Engineer: The target is the B5 domain of the phenylalanine--tRNA ligase beta subunit from Parasynechococcus marenigrum. Its site is mostly helices and loops, with both hydrophobic and charged side chains.

Target sequence: ADASSVLLRRNALHQLLGPIEDEEGSSDLADAVVEQCLTALGSELSPSDEGWNVIAPPSRRLDLAREIDLIEEVARLVGFDRFGA

Starting minibinder, 94 residues: GFSPAELAAREGYAREMERDPRAAVRFLIRLAEETLAEFPDDPEVRGLFRRARKIQRMAERFRGILENALFVSEVLDTIVELERLLRELRAARQ

Computed backbone of the complex, before any changes:
Amino acid sequence: ADASSVLLRRNALHQLLGPIEDEEGSSDLADAVVEQCLTALGSELSPSDEGWNVIAPPSRRLDLAREIDLIEEVARLVGFDRFGA
Amino acid sequence: GFSPAELAAREGYAREMERDPRAAVRFLIRLAEETLAEFPDDPEVRGLFRRARKIQRMAERFRGILENALFVSEVLDTIVELERLLRELRAARQ
Repeated sequence: ADASSVLLRRNALHQLLGPIEDEEGSSDLADAVVEQCLTALGSELSPSDEGWNVIAPPSRRLDLAREIDLIEEVARLVGFDRFGA
Repeated sequence: GFSPAELAAREGYAREMERDPRAAVRFLIRLAEETLAEFPDDPEVRGLFRRARKIQRMAERFRGILENALFVSEVLDTIVELERLLRELRAARQ
């Protein structure tokens, strides 16, 4: 197995970040948005029953080595202010 | 992984974090700052310091995160890793 591959679990991401809050209500972050964020980082994605297996680009592998690193990057790209308290 | 002694320490920190999660994060940050001040050029120290700062930032942004199992594990692991590294670097200096 590639040591740089990180499993990003859909449920872990939603449990840690909580829903997106806006004037229309609250909803979980859509899978498509997560995928767009990870692709924008330059990552390779492959689907998994639990979420995605993610291979960060070489320049980010030390920084995006753990599942929580990927979760933080998604939150940052989406905008921390969009998640409810 | 962690040695039996490190796992015992981790368990003790877990109990402390259950009692006062914000104090546990403050302790991690202080430990990381002290370790960096003592060994400012060590790349592993710098890496763990950056991880501690990421933890601090997450704790400031997400109110419920202090009870999240993944986050708690990251806090505890980072404390134990820092203490191990600090101990190893001090021993190598002797």

Analyst: Every structure and outcome here is a computed prediction, with nothing measured in a lab. Each variant is compared with the parent, meaning the best design up to that point.

Engineer: Binder Phe62 sits in a loop against target Leu17, Ala75, Phe80 and Phe83. Is Phe62Gln tolerated without loss of affinity?

Analyst: No, predicted affinity is lost. Glutamine hydrogen-bonds to the target's Leu17 backbone and still touches Phe80, but loses Ala75 and Phe83. Although salt bridges form elsewhere, a polar side chain probably covers this hydrophobic patch poorly.

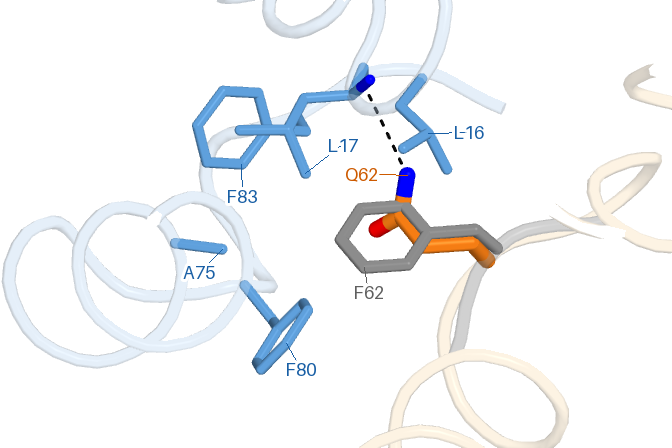
Phe62Gln, with the old side chain in gray, the new in orange, and target Leu17, Ala75, Phe80 and Phe83 in blue. Throughout, dashed lines are the polar contacts of just the one model drawn; some don't hold up in repeat predictions, and the text doesn't count them.

Engineer: Glu74, on binder helix 5, lies against target Arg66 and Ile68 and forms a salt bridge with the arginine. Would Glu74Gln tighten or loosen the grip?

Analyst: Loosen it, in the prediction. Glutamine keeps only the contact with target Ile68. It is about as bulky as glutamate but cannot form the salt bridge, which may explain the loss.

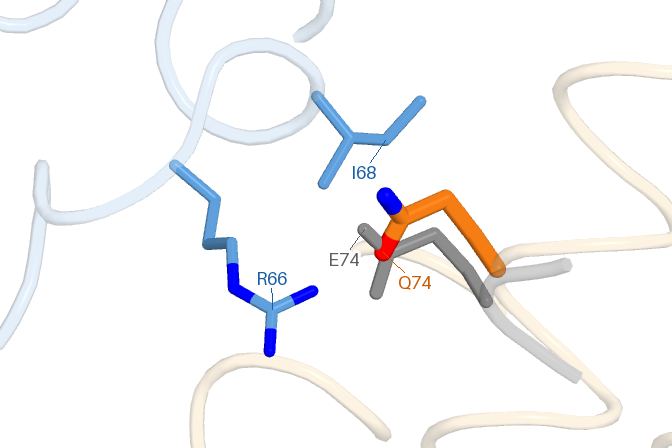
Glu74Gln beside target Arg66 and Ile68.

Engineer: Lys54, on binder helix 3, forms salt bridges with target Asp63 and Asp69, hydrogen-bonds to the Asp63 backbone and touches Glu72. Is binding enhanced by Lys54Asn?

Analyst: No, modelled binding is diminished. Asparagine retains only target Glu72, the binder shifts position, and binder Asp77 pairs with target Arg66. This acidic cluster seems to suit a long, positive side chain.

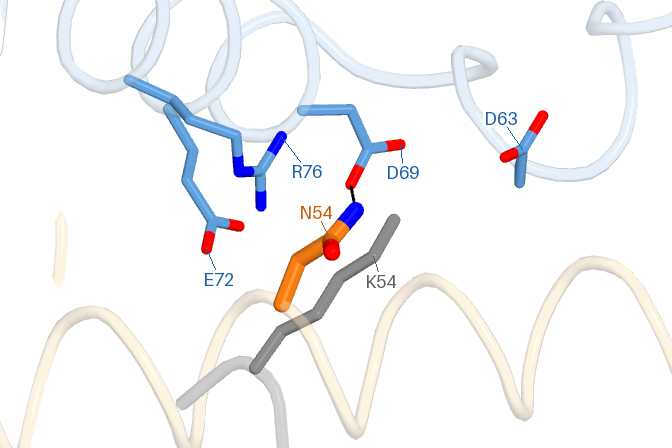
Lys54Asn with target Asp63, Asp69, Glu72 and Arg76.

Engineer: Leu70, on binder helix 5, rests against target Leu16. Evaluate Leu70Ser: better binder, worse binder, or equivalent?

Analyst: A worse binder, as computed. The complex has no reliable predicted arrangement, so serine's contacts can't be described. A small polar group probably cannot replace the hydrophobic contact between the two leucines.

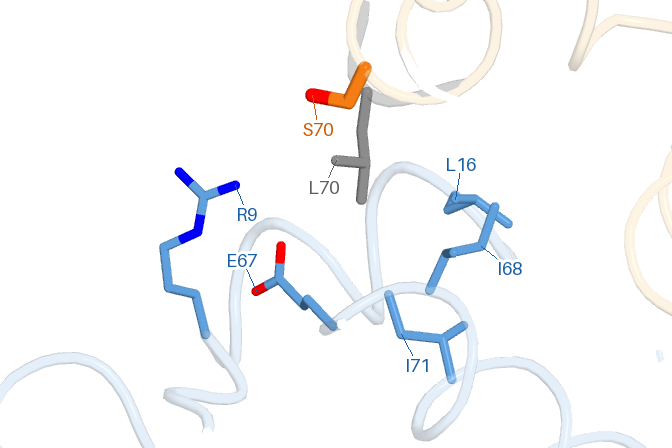
Leu70Ser near target Leu16, Glu67, Ile68 and Ile71.

Engineer: Arg61, on binder helix 3, leans on target Phe80. Is Arg61Asn tolerated without loss of affinity?

Analyst: Yes, with predicted affinity about unchanged, and the parent stays. Asparagine also touches target Phe80, so that contact apparently needs neither arginine's length nor its charge.

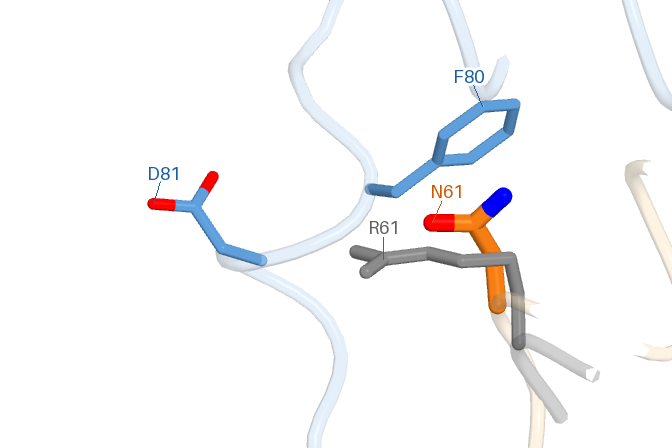
Arg61Asn beside target Phe80 and Asp81.

Engineer: Met58, also on binder helix 3, contacts target Glu72. Would Met58Leu tighten or loosen the grip?

Analyst: Tighten it greatly, by prediction, so this variant becomes the parent. Leucine keeps target Glu72 and adds Leu16 and Ile68. Binder Arg50 now touches target Asp63, while binder Arg51 meets target Ile68 and pairs with Asp69. Leucine's branched end probably fits the hydrophobic surface better and helps seat the helix.

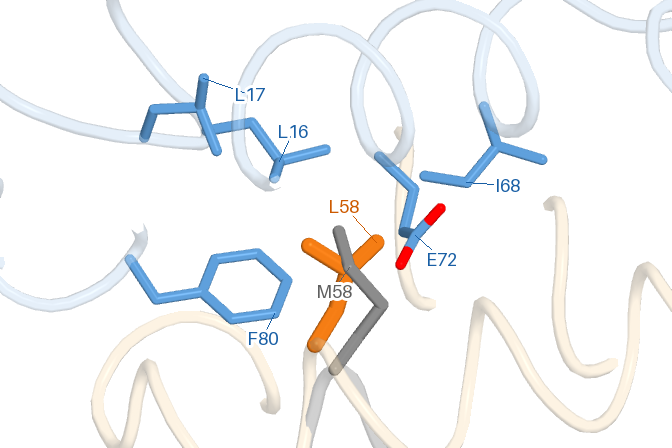
Met58Leu among target Leu16, Leu17, Ile68, Glu72 and Phe80.

Engineer: Ala9, on binder helix 1, makes no consistent contact with the target. Is binding enhanced by Ala9Leu?

Analyst: No, expected binding is essentially unaltered. Leucine makes no lasting contact either, presumably because it lies away from the interface. Binder Lys54 loses its salt bridge to target Asp69 without evident cost.

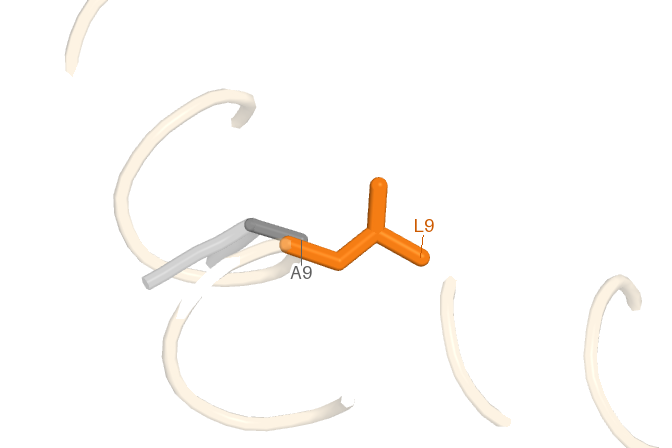
Ala9Leu, with no target residue close enough to draw.

Engineer: Ile65, on binder helix 4, presses against target Leu16. Does Ile65Ala make a better, worse or equivalent binder?

Analyst: A far worse one, as modelled. Alanine has no stable contact, and binder Arg50 and Arg51 lose the contacts that came with Met58Leu. Gains along binder helix 5 don't compensate. Isoleucine's bulk likely both covers target Leu16 and steadies the wider interface.

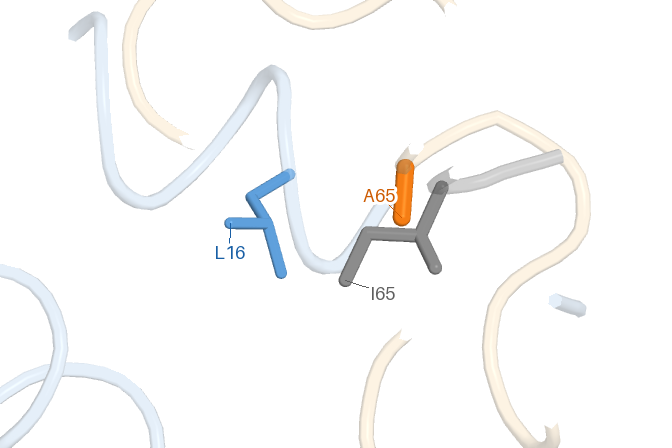
Ile65Ala next to target Leu16.

Engineer: In this parent, binder loop residue Phe62 touches target Leu17, Phe80, Phe83 and Ala85. Is Phe62Val tolerated without loss of affinity?

Analyst: No, computed affinity falls. Valine reaches only target Leu17 and Phe80. Binder Arg63 picks up target Ala85, but binder Arg50 and Arg51 again lose contacts. Valine is hydrophobic, yet probably too short to span the patch.

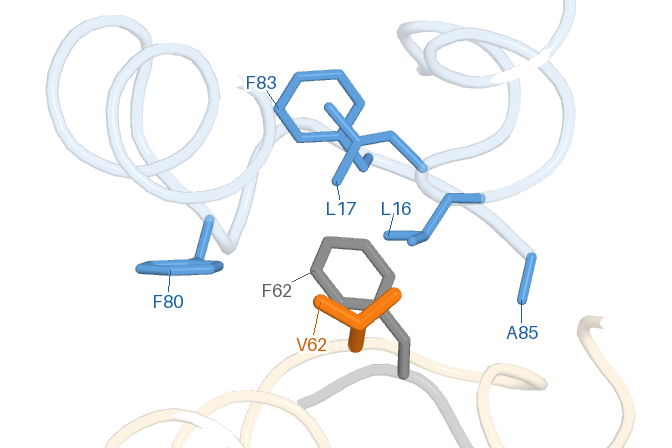
Phe62Val with target Leu17, Phe80, Phe83 and Ala85.

Engineer: Arg50, on binder helix 3, lies against target Asp63. Would Arg50Glu tighten or loosen the grip?

Analyst: Loosen it sharply, the prediction says. Glutamate holds no consistent contact with the target. The mutation puts a negative charge near target Asp63, so repulsion is a plausible cause.

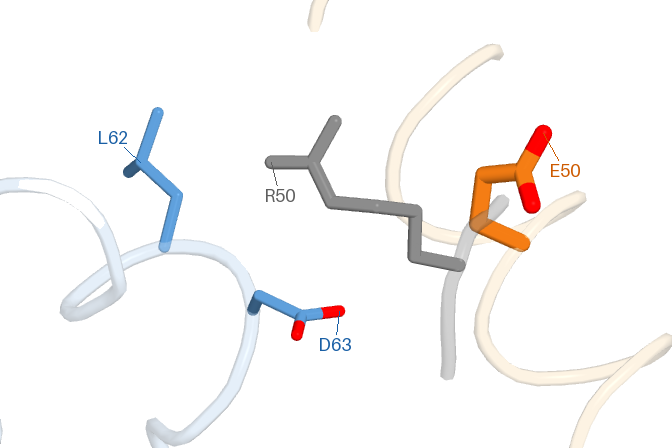
Arg50Glu near target Leu62 and Asp63.

Engineer: Binder Arg61 now hydrogen-bonds to the backbones of target Phe80 and Phe83, besides resting on Phe80. Is binding enhanced by Arg61Trp?

Analyst: No, predicted binding is greatly diminished. Tryptophan touches target Phe80 and Asp81 but makes neither hydrogen bond. Since asparagine is tolerated in the starting design without those bonds, the bulky, rigid ring may be part of the problem.

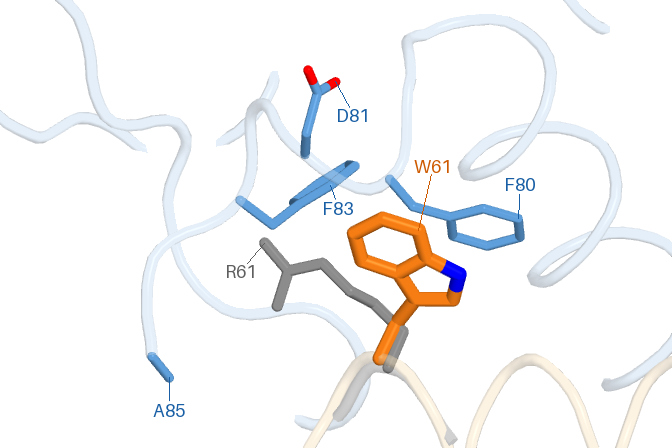
Arg61Trp among target Phe80, Asp81, Phe83 and Ala85.

Engineer: Binder Glu74 still pairs with target Arg66 and touches Ile68. Evaluate Glu74Ser: better binder, worse binder, or equivalent?

Analyst: A better binder by prediction, so the parent now carries Met58Leu + Glu74Ser. Serine keeps target Ile68, and binder Leu70 gains target Glu67, although binder positions 74 and 77 both lose salt bridges to target Arg66. Glutamine, also neutral, does worse in the earlier parent, so small size may be what helps, perhaps letting helix 5 settle closer.

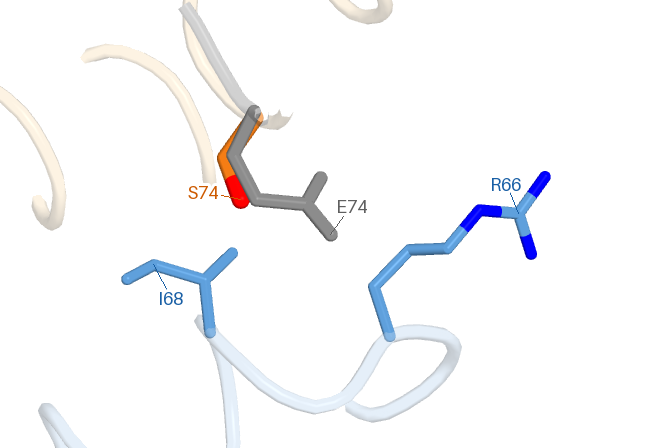
Glu74Ser beside target Arg66 and Ile68.

Engineer: In the new parent, binder Arg50 both touches target Asp63 and forms a salt bridge with it. Is Arg50Met tolerated without loss of affinity?

Analyst: Yes, modelled affinity is about the same. Methionine stays against target Asp63 without the salt bridge. Taken with Arg50Glu, this suggests that positive charge is optional here, while negative charge is costly.

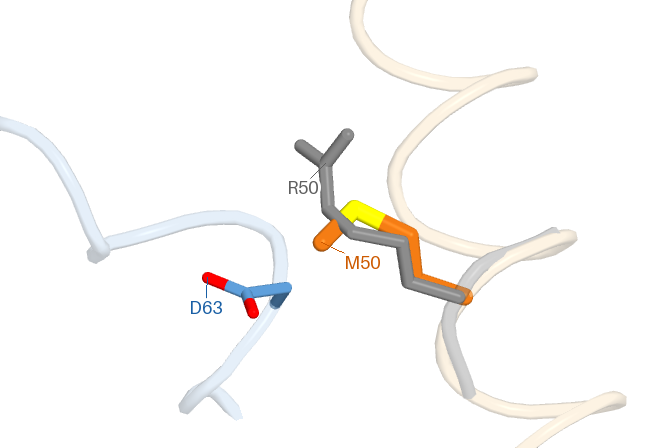
Arg50Met next to target Asp63.

Engineer: Glu81, on binder helix 5, has a salt bridge to target Arg66. Would Glu81Asp tighten or loosen the grip?

Analyst: Likely neither, going by the prediction. The shorter aspartate only grazes target Arg66, so that salt bridge appears to contribute little.

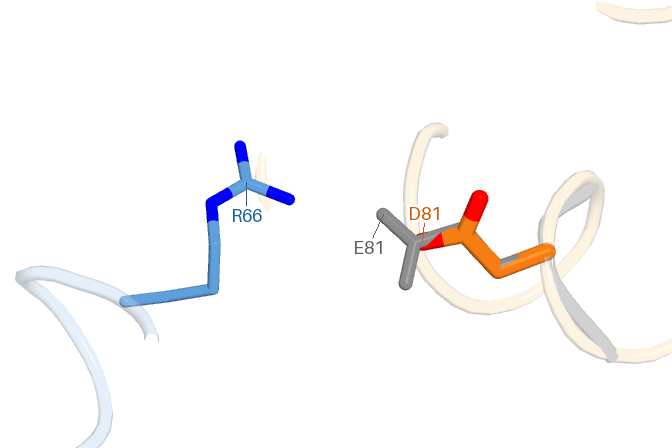
Glu81Asp near target Arg66.

Engineer: Leu58, on binder helix 3, contacts target Leu16, Ile68 and Glu72. Is binding enhanced by Leu58Val?

Analyst: No, computed binding is much diminished, and the binder can't be placed on the target with confidence. Valine is shorter than leucine or methionine and branches next to the backbone, which helices disfavor. It probably fails to fill the space.

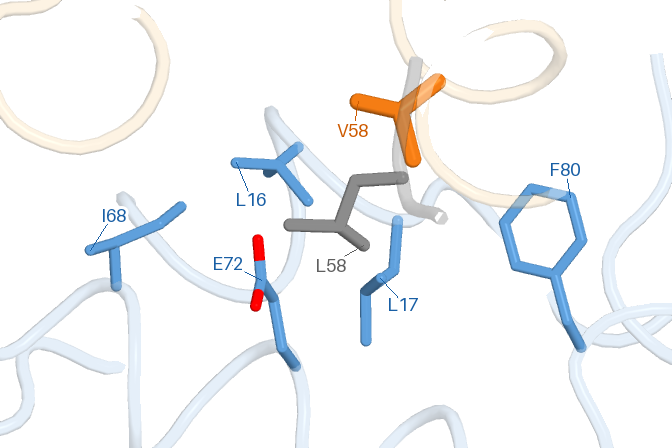
Leu58Val among target Leu16, Leu17, Ile68, Glu72 and Phe80.

Engineer: Phe71, on binder helix 5, only brushes target Leu16 and Ile68. Is Phe71Tyr better, worse or equivalent?

Analyst: Equivalent, as predicted. Tyrosine makes the same glancing contacts, so its hydroxyl likely has little to gain or disturb. Binder Arg57 loses touch with target Phe80 at no apparent cost.

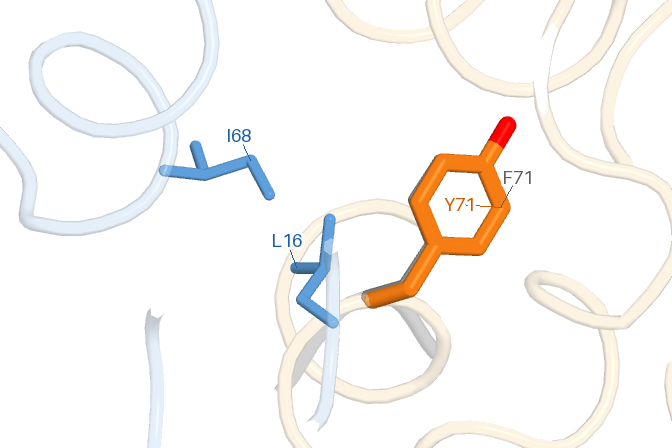
Phe71Tyr beside target Leu16 and Ile68.

Engineer: Arg51, on binder helix 3, lies along target Arg66, Ile68 and Asp69. It pairs with the aspartate but sits near the like charge of Arg66. Is Arg51Met tolerated without loss of affinity?

Analyst: No, predicted affinity drops steeply. Methionine touches the same target residues but cannot form the salt bridge, and binder Arg57 again leaves target Phe80. Pairing with target Asp69 seems to outweigh any repulsion between the arginines.

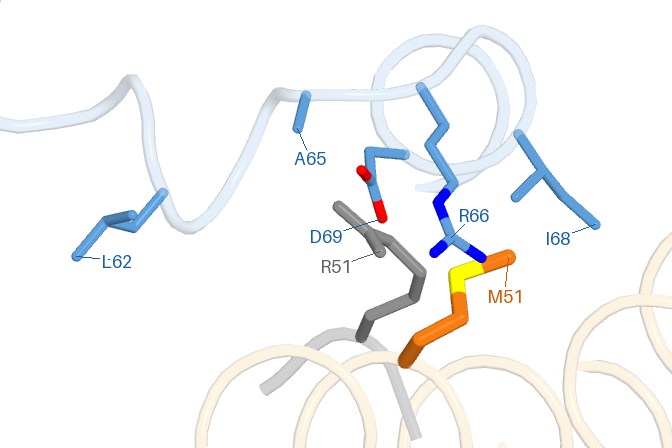
Arg51Met with target Arg66, Ile68 and Asp69.

Engineer: Binder loop residue Phe62 currently covers target Leu17, Phe80 and Phe83. Would Phe62Ile tighten or loosen the grip?

Analyst: Probably neither, as modelled. Isoleucine keeps all those partners, though binder Leu58 loses target Leu16, and target Phe80 loses its contact with binder Arg57 and its hydrogen bond from binder Arg61. Unlike valine and glutamine, isoleucine reaches target Phe83, suggesting that hydrophobic reach matters more than an aromatic ring.

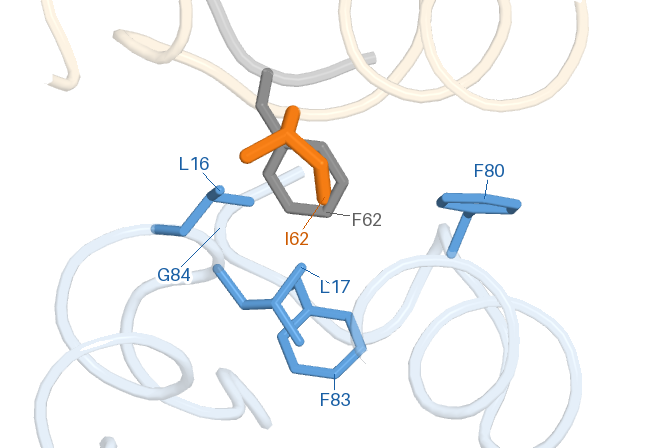
Phe62Ile among target Leu16, Leu17, Phe80 and Phe83.

Engineer: Which design ranks best overall?

Analyst: Met58Leu + Glu74Ser, with no other mutation carried forward. It is predicted to bind far better than the starting design, and its interface is modelled with confidence.

Its sequence: GFSPAELAAREGYAREMERDPRAAVRFLIRLAEETLAEFPDDPEVRGLFRRARKIQRLAERFRGILENALFVSSVLDTIVELERLLRELRAARQ

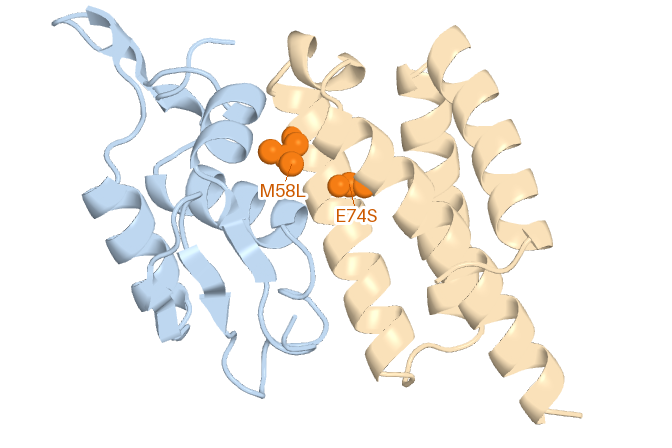
The whole final complex, with the target in pale blue, the binder in pale orange, and binder Leu58 and Ser74 as orange spheres.

Engineer: What does this target want from a binder?

Analyst: The predictions favor hydrophobic side chains large enough to cover its nonpolar surface. Binder Leu58, Ile65 and Leu70 gather around target Leu16, and the smaller replacement tried at each does worse. At binder position 58, leucine far outranks methionine and valine. At binder position 62, phenylalanine or isoleucine spans target Leu17, Phe80 and Phe83, while valine and glutamine fall short.

They also favor long, positive side chains at binder positions 51 and 54, with arginine facing target Asp69 and lysine facing target Asp63, Asp69 and Glu73. Binder position 50 accepts arginine or methionine, but glutamate is best avoided. Binder position 61 takes arginine or, at least in the starting design, asparagine, and strongly disfavors tryptophan. Salt bridges to target Arg66 look less essential: binder position 81 tolerates a shorter acid, and at binder position 74 the predictions favor a small serine over glutamate and disfavor glutamine.